User: How can a nanobody grip a helical surface that mixes greasy side chains with charged ones? The target is a YkgJ family cysteine cluster protein from Novosphingobium.

Target: MSAAAPDLTLESRLCLACGLCCDGTLYEDAKIREDEISDVESIGLTTSRNAQGHPTFAFACHYLDGACCTRYEQWRPSVCSKFFCRVQQRARAGELTEGQALEKIAAARQLVTEVKAVLPDGMPIVEARHHFTRIAARQPDLSPIEARFAVKMFVLERFLDLEFRKADKGHLPAASTSSTPA

Starting nanobody: QVQLVESGGGLVQTGDSLRLSCAASGRTFGILVMGWFRQAPGKERELVAAILWNGGVAYYADFAKGRFTISRDNAKNMLYLRMSSLKPEDTAVYYCAAKVVDEDGDMSGLPFYWGQGTQVTVSS

The two are predicted to dock like this:
């Protein structure tokens, strides 16, 4: 029996090495179709609706084991096979080799490890953005570990916006349009 | 909403020191963290250093530890990067960046702000 990876598309191999969508690092939830709600709930995932009224299920997904989905060979919500992050899109387009894409994934995972080391015990990475918001409201009164978290979270979030999330959602200004002095 | 303008770049020699400045203006009351990033020709933009705006806790990339110092002046809305023992591999465009929160402390949907960059060139 061959290893699980050899028959997969490039995008799937990268996703199974990554896990950053499913663990909630990149996004807090996944949009699903209205007609999938019952099927999603039948596999034990809890559905909800986002602020726009779209049905969703929350990350971290309990089918994630390490970087790998344990339902890969079984039915999964359509978003699990149809969504591609910017690293996957660039690799598919030939702008990154598989090796270069894996290097970016490894760098992101290292930054996640650094953030986790300064999160409260037991807090999952999916809660890190909410934790960041809470401590930002108390800024002058941050503890030393909260302060280290804020800086490491800034670094992680910037890296994710530059490399994984779409540029328009990352709010990067176009370098060529910024020649005007402040 | 927030404008960031870098200055202080230039051509220097190996071993020299240089101080970069970043002036923040506009809706600056919500600045949480500021940082310096750099981009060498043909390379991706990378973190140099970041600092918590209130409280002064700093983080440095490994290549910057011991050589670079990040600091800020909250009263003037200025961020600084003192670079010493400069090497040719430090040649890059250096960018100031900021993360802000809104009036209610919410960061949802608010962008990172970037400056336009200042060129540092280190000759041998």
């Amino acid at each position: 029996m061959s290893a699980a990876a050899p028959d997969l598309t490039l995008e799937s191999r990268l996703c199974l090495a990554c896990g950053l969508c499913c663990d909630g690092t990149l996004y807090e939830d996944a949009k699903i179709r209205e007609d999938e709600i019952s099927d999603v709930e039948s596999i034990g995932l809890t559905t909800s609706r986002n602020a726009q009224g779209h049905p969703t299920f929350a990350f971290a997904c309990h089918y994630l084991d390490g970087a790998c989905c344990t339902r890969y060979e079984q039915w999964r919500p359509s978003v699990c096979s149809k969504f591609f992050c910017r690293v996957q899109q660039r690799a598919r387009a030939g702008e990154l080799t598989e090796g270069q894409a894996l290097e970016k994934i490894a760098a992101a995972r290292q930054l996640v490890t650094e953030v986790k080391a300064v999160l409260p015990d037991g807090m999952p990475i999916v809660e890190a953005r909410h934790h960041f918001t809470r401590i930002a409201a108390r800024q002058p009164d941050l503890s030393p570990i909260e302060a280290r978290f804020a800086v490491k979270m800034f670094v992680l979030e910037r890296f994710l916006d530059l490399e994984f999330r779409k540029a328009d959602k990352g709010h990067l200004p176009a370098a060529s349009t910024s020649s005007t002095p402040a | 909403q927030v404008q960031l303008v870098e200055s202080g770049g230039g051509l220097v020699q190996t071993g020299d020191s240089l101080r970069l400045s970043c002036a923040a203006s506009g809706r600056t009351f919500g600045i949480l963290v500021m940082g310096w990033f750099r981009q060498a020709p043909g390379k991706e933009r990378e973190l140099v250093a970041a600092i918590l705006w209130n409280g002064g806790v700093a983080y440095y990339a490994d290549f910057a530890k011991g050589r670079f110092t990040i600091s800020r002046d909250n009263a003037k809305n200025m961020l600084y990067l003192r670079m010493s023992s400069l090497k040719p591999e430090d040649t890059a465009v250096y960018y100031c960046a900021a993360k802000v929160v809104d009036e209610d402390g919410d960061m949802s949907g608010l962008p990172f702000y970037w400056g336009q960059g200042t060129q540092v060139t280190v000759s041998s």

Advisor: It must bury nonpolar surface without crowding it or stranding a charge. Every structure and binding outcome here is computed, and none is measured. Numbering is sequential along each chain, not an antibody scheme. Substitutions are always in the binder, and each candidate is compared with the parent, the best design so far.

User: In CDR2, L52 rests against target L142 and A147. Is L52F expected to keep, gain or lose binding?

Advisor: Likely to lose it, so the parent stays. No reliable pose emerges, leaving no contacts to explain why.

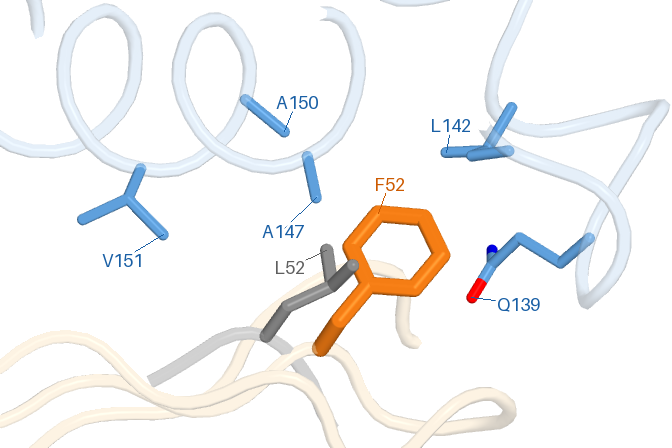
L52F near target L142 and A147, with the old side chain gray, the new one orange and target residues blue. These views use one predicted model apiece and draw its polar contacts as dashes; only those that persist from model to model count as bonds in the text.

User: G35, A50, A97 and F112 all meet target F154, G35 and A97 only faintly, and F112 also reaches R158. Tell me what G35V+A50F+A97G+F112V does to affinity.

Advisor: Lowers it, by prediction, and the binding mode becomes uncertain. Added bulk may crowd F154, but no substitution is isolated.

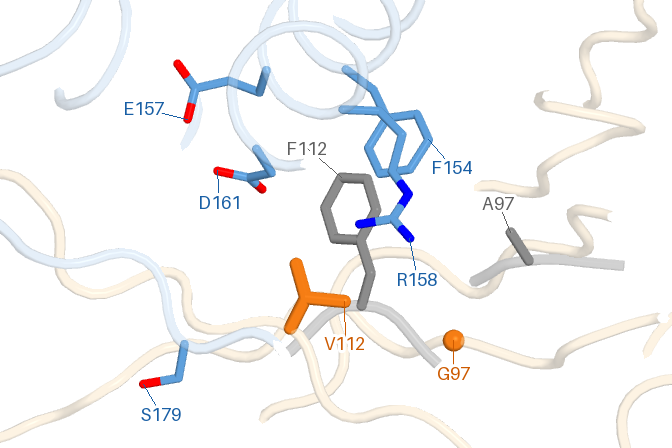
F112V and A97G near target F154 and R158.

User: In CDR1, L32 touches target F132, A136 and Q139, while L52 meets L142 and A147. Is L32S+L52R a stronger binder?

Advisor: No, it is predicted to be weaker, with no dependable pose. Polar replacements probably suit these largely greasy patches poorly.

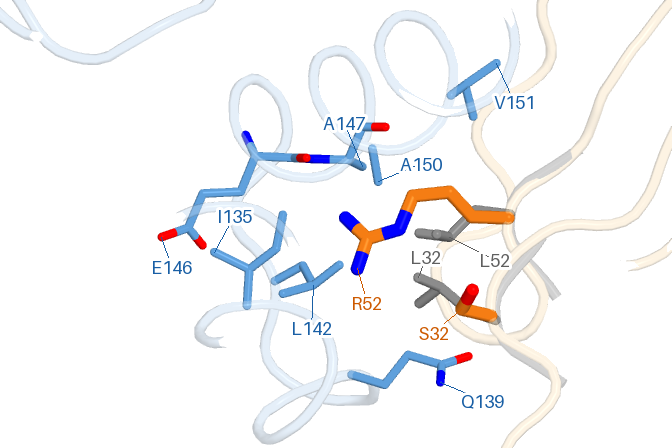
L32S+L52R, overlaid on the parent's pose, near target I135, L142 and A147.

User: K99 in CDR3 lies against target F154. If I introduce K99D, does binding go down?

Advisor: No, predicted binding rises sharply, and this becomes the parent. D99 touches target F132 and F154 and forms a salt bridge with R158. Binder F112 also gains a backbone hydrogen bond to target H171. Replacing a positive charge near arginine with a negative one likely turns repulsion into attraction.

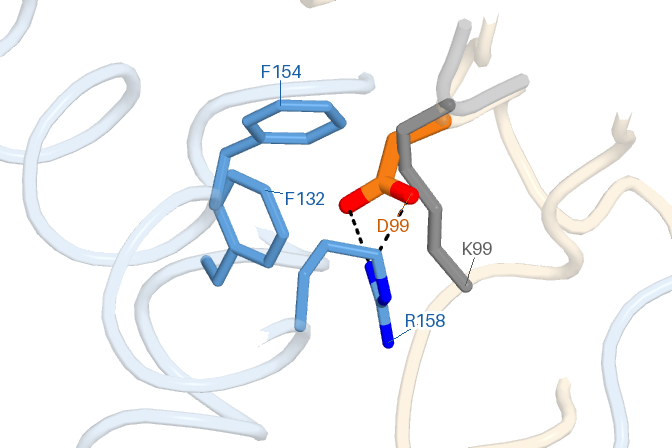
K99D with target F132, F154 and R158.

User: L32 now contacts target F132 and A136. Classify L32W: enhancing, neutral or detrimental?

Advisor: Strongly detrimental in the prediction. Tryptophan adds target I135, Q139 and A150, but binder I31 loses its backbone hydrogen bond to Q139, and binder V33 and L52 lose contacts. The large ring seems to displace its neighbors.

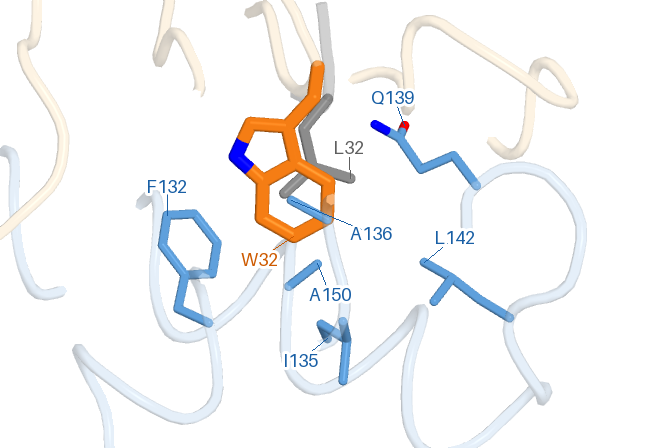
L32W with target F132, I135, Q139 and A150.

User: With L32 still on target F132 and A136, and A58 grazing V151, does L32F+A58T make the binder stickier?

Advisor: Yes, it is predicted to be stickier, and both carry forward. F32 adds target I135, Q139, L142 and A150, while T58 stays marginal. Phenylalanine plausibly fills the pocket without crowding, though its effect is not isolated.

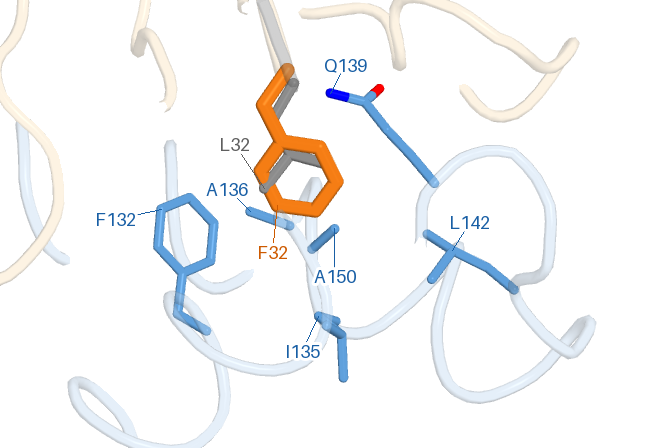
L32F with target F132, I135, L142 and A150.

User: F32 occupies that pocket, and Y113 in CDR3 touches target H171. Should F32Y+Y113D keep, gain or lose binding?

Advisor: Likely to lose it. The pose moves, Y32 retains only target F132 and A136, and D113 has no steady partner. Burying a hydroxyl may be costly, but losing the H171 contact could also matter.

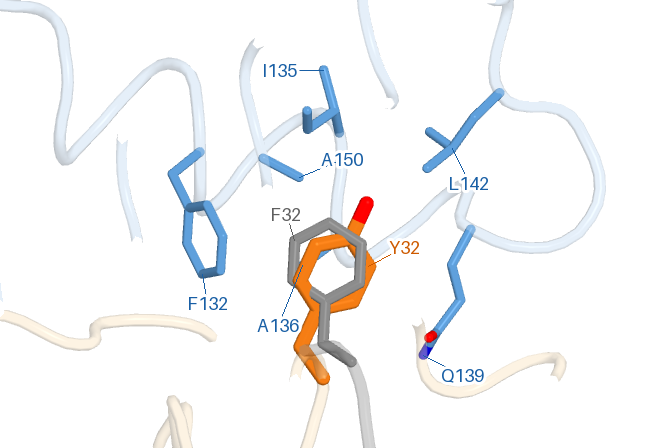
F32Y with target F132, I135, A136 and L142.

User: V33 touches target F132, A150 and F154, and Y113 meets H171. What does V33A+Y113V do to affinity?

Advisor: Lowers it greatly, as modelled. A33 keeps only F154, V113 loses contact, and binder F32 slips off target I135 and L142. Valine at 33 may brace the pocket, although the change at 113 clouds that reading.

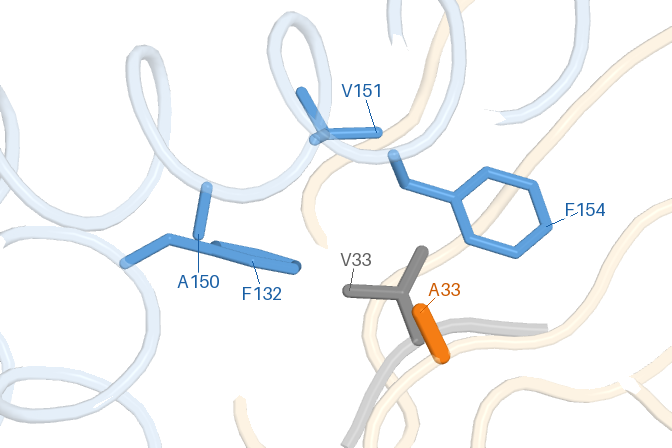
V33A with target F132, A150 and F154.

User: Starting again from F32 in its pocket and Y113 on target H171, is F32H+Y113N stronger?

Advisor: No, it is expected to be weaker. The pose shifts and N113 only brushes target R86. H32 hydrogen-bonds to the target's A136 backbone but abandons I135, L142 and A150. Polar bonds apparently fail to repay the lost packing, though Y113 is again removed too.

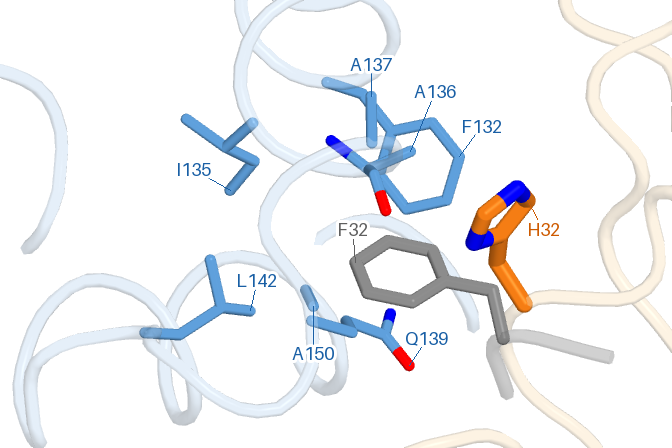
F32H with target I135, A136, Q139 and L142.

User: D99 pairs with target R158, and M107 skims E28 and H130. With D99I+M107L, does binding drop?

Advisor: Yes, steeply, in the prediction. L107 reaches target T133, and I99 still touches F132 and F154, but the salt bridge disappears. Leaving R158 without this polar partner is the likely cost.

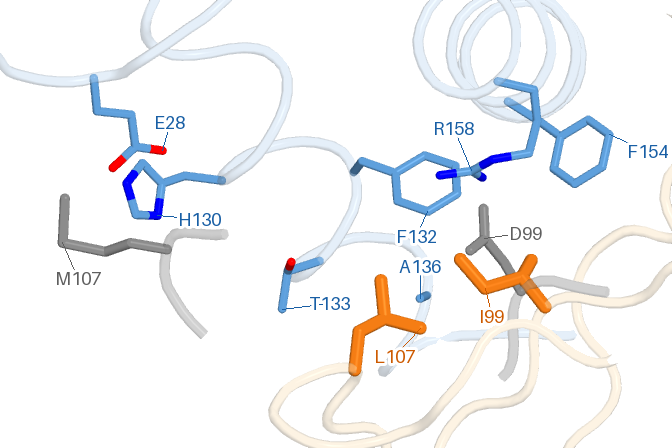
D99I+M107L with target T133, F154 and R158.

User: N54 hydrogen-bonds to target Q139, Y59 touches V155, D99 pairs with R158, and G105 has no steady contact. How would you classify N54K+Y59V+D99S+G105S?

Advisor: Neutral by prediction, so the parent stays. K54 leans on target Q139, V59 meets V151 and S105 grazes T133. S99 hydrogen-bonds to R158, which may stand in for the salt bridge.

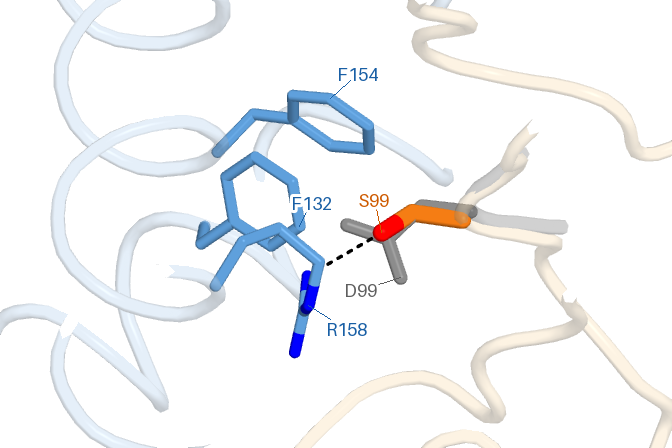
D99S with target F132, F154 and R158.

User: D99 bridges to target R158 beside F132 and F154. Does D99Q alone make the binder stickier?

Advisor: No, about equally sticky as computed, and D99 is retained. Q99 touches both rings and hydrogen-bonds to R158, suggesting that a neutral polar partner suffices.

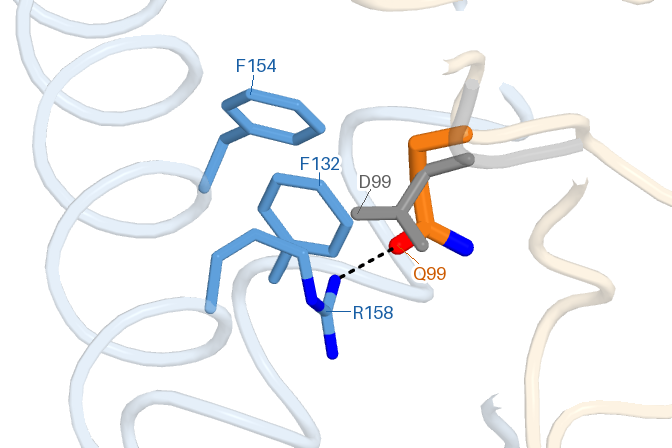
D99Q with target F132, F154 and R158.

User: F29 has no steady contact, G109 skims target R129 and T133, P111 skims H171, and F112 engages R158, G170 and H171. Is F29S+G109Y+P111E+F112V expected to keep, gain or lose binding?

Advisor: Likely to gain, making it the parent. V112 keeps only target R158, Y109 brushes T133, and S29 and E111 have no lasting partners. The contacts do not explain the gain, and no single substitution can be credited.

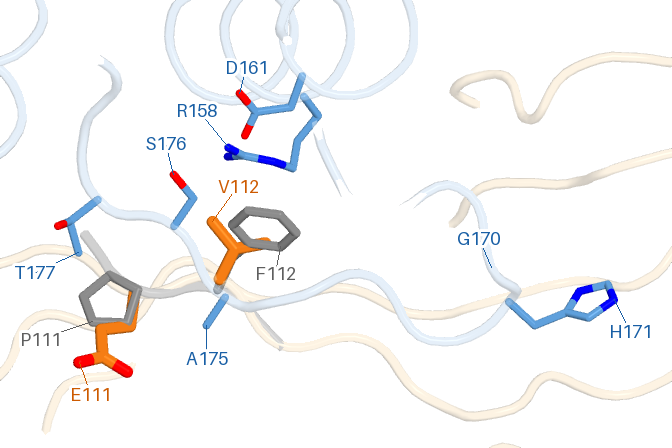
F112V and P111E near target R158, G170 and H171.

User: L110 sits against target F132 and T133. Tell me what L110I does to affinity.

Advisor: Leaves predicted affinity about unchanged, so leucine stays. Isoleucine makes the same contacts, as suits a similarly sized hydrocarbon.

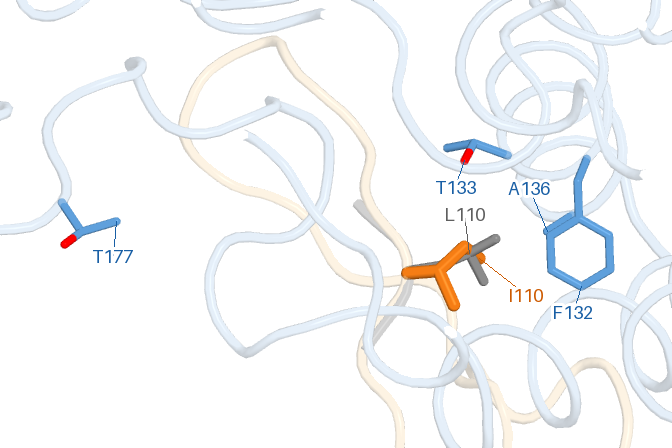
L110I with target F132 and T133.

User: The I31 backbone hydrogen-bonds to target Q139, and A50 meets F154. Is I31N+A50L stronger?

Advisor: No, it is predicted to be much weaker, with no trustworthy pose. Both candidates enlarging A50 lose binding in the predictions, hinting at little room beside F154, though neither changes it alone.

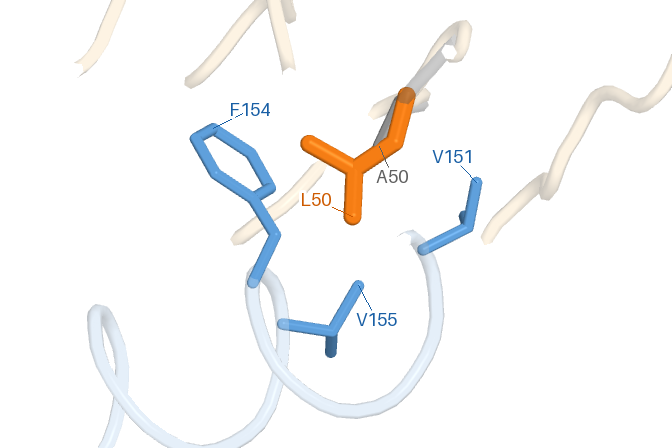
A50L, overlaid on the parent's pose, near target V151, F154 and V155.

User: F32 fills its pocket, V33 touches target F132, A150 and F154, I51 grazes V151, and L110 meets F132 and T133. Does F32L+V33Y+I51F+L110S reduce binding?

Advisor: Yes, the predicted drop is large, and no clear pose remains. Tyrosine may overfill position 33 while L32 and S110 cover less surface around target F132, but these effects cannot be separated.

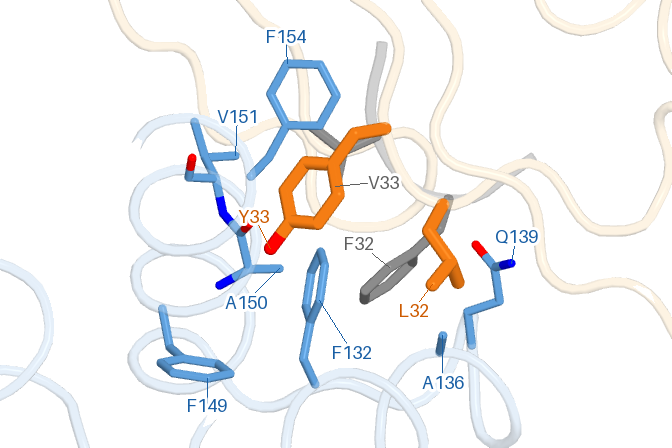
F32L and V33Y, overlaid on the parent's pose, near target F132, A150 and F154.

User: F32 and V33 flank target F132, D99 pairs with R158, and E111 has no steady contact. Is F32Y+V33I+D99G+E111P enhancing, neutral or detrimental?

Advisor: Markedly detrimental, as modelled. The binder shifts, Y32 holds only target F132, I33 meets V151 and F154, and P111 stays unengaged. G99 offers R158 no side chain, so pocket packing and polar pairing probably both suffer.

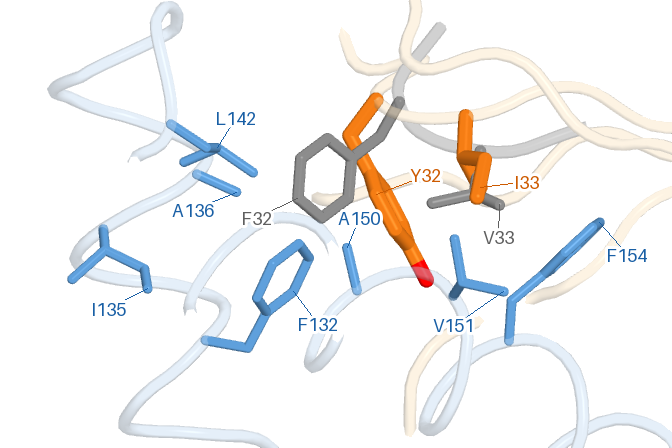
F32Y and V33I near target F132, A150, V151 and F154.

User: I51 grazes target V151, and L52 touches L142 and A147. Does I51R+L52F make the binder stickier?

Advisor: No, predicted binding is about the same, and the parent stays. R51 remains marginal and F52 keeps leucine's contacts. The earlier L52F result therefore seems to depend on the surrounding sequence.

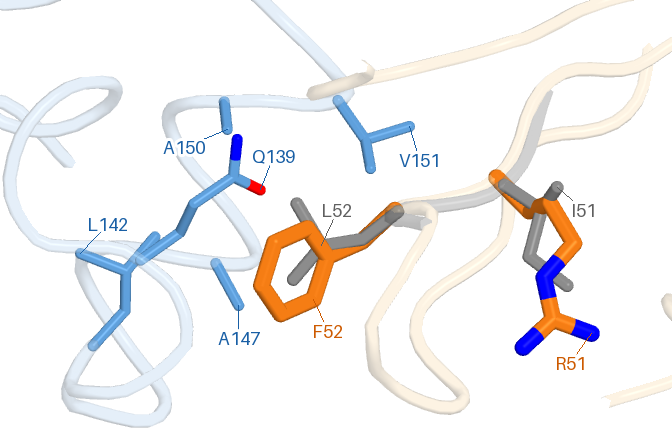
I51R+L52F with target L142, A147 and V151.

User: Which design is best overall, and what does this target want?

Advisor: The best carries F29S+L32F+A58T+K99D+G109Y+P111E+F112V. It has a confidently modelled interface and is predicted to bind far better than the start.

Final nanobody: QVQLVESGGGLVQTGDSLRLSCAASGRTSGIFVMGWFRQAPGKERELVAAILWNGGVTYYADFAKGRFTISRDNAKNMLYLRMSSLKPEDTAVYYCAADVVDEDGDMSYLEVYWGQGTQVTVSS

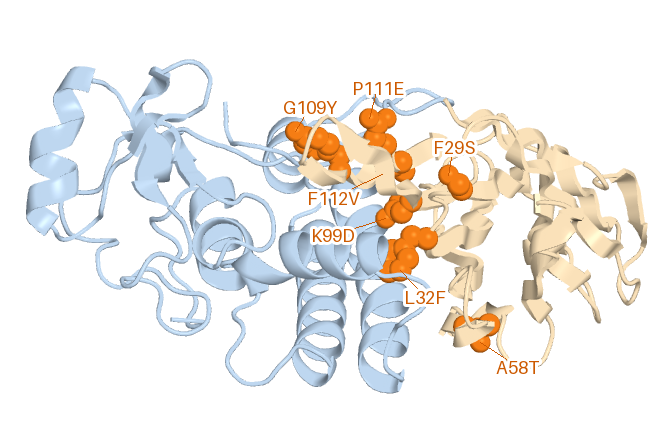
The final complex, with the target pale blue, the binder pale orange and side chains differing from the start as orange spheres.

The predictions favor phenylalanine at binder position 32, in the pocket of target F132, I135, A136, L142 and A150, with valine beside it at 33. Position 99 needs a polar partner for target R158: aspartate, glutamine or, in combination, serine.

Around these, the favored design keeps a small A50 and framework F37 against target F154, hydrophobic side chains at 52 and 110, and hydrogen bonds from the I31 backbone and N54 to target Q139.

The predictions argue against lysine at 99 and tryptophan at 32. More tentatively, since these substitutions come in groups, they disfavor polar side chains at 32, isoleucine or glycine at 99, replacing V33 or Y113, and adding bulk at 50.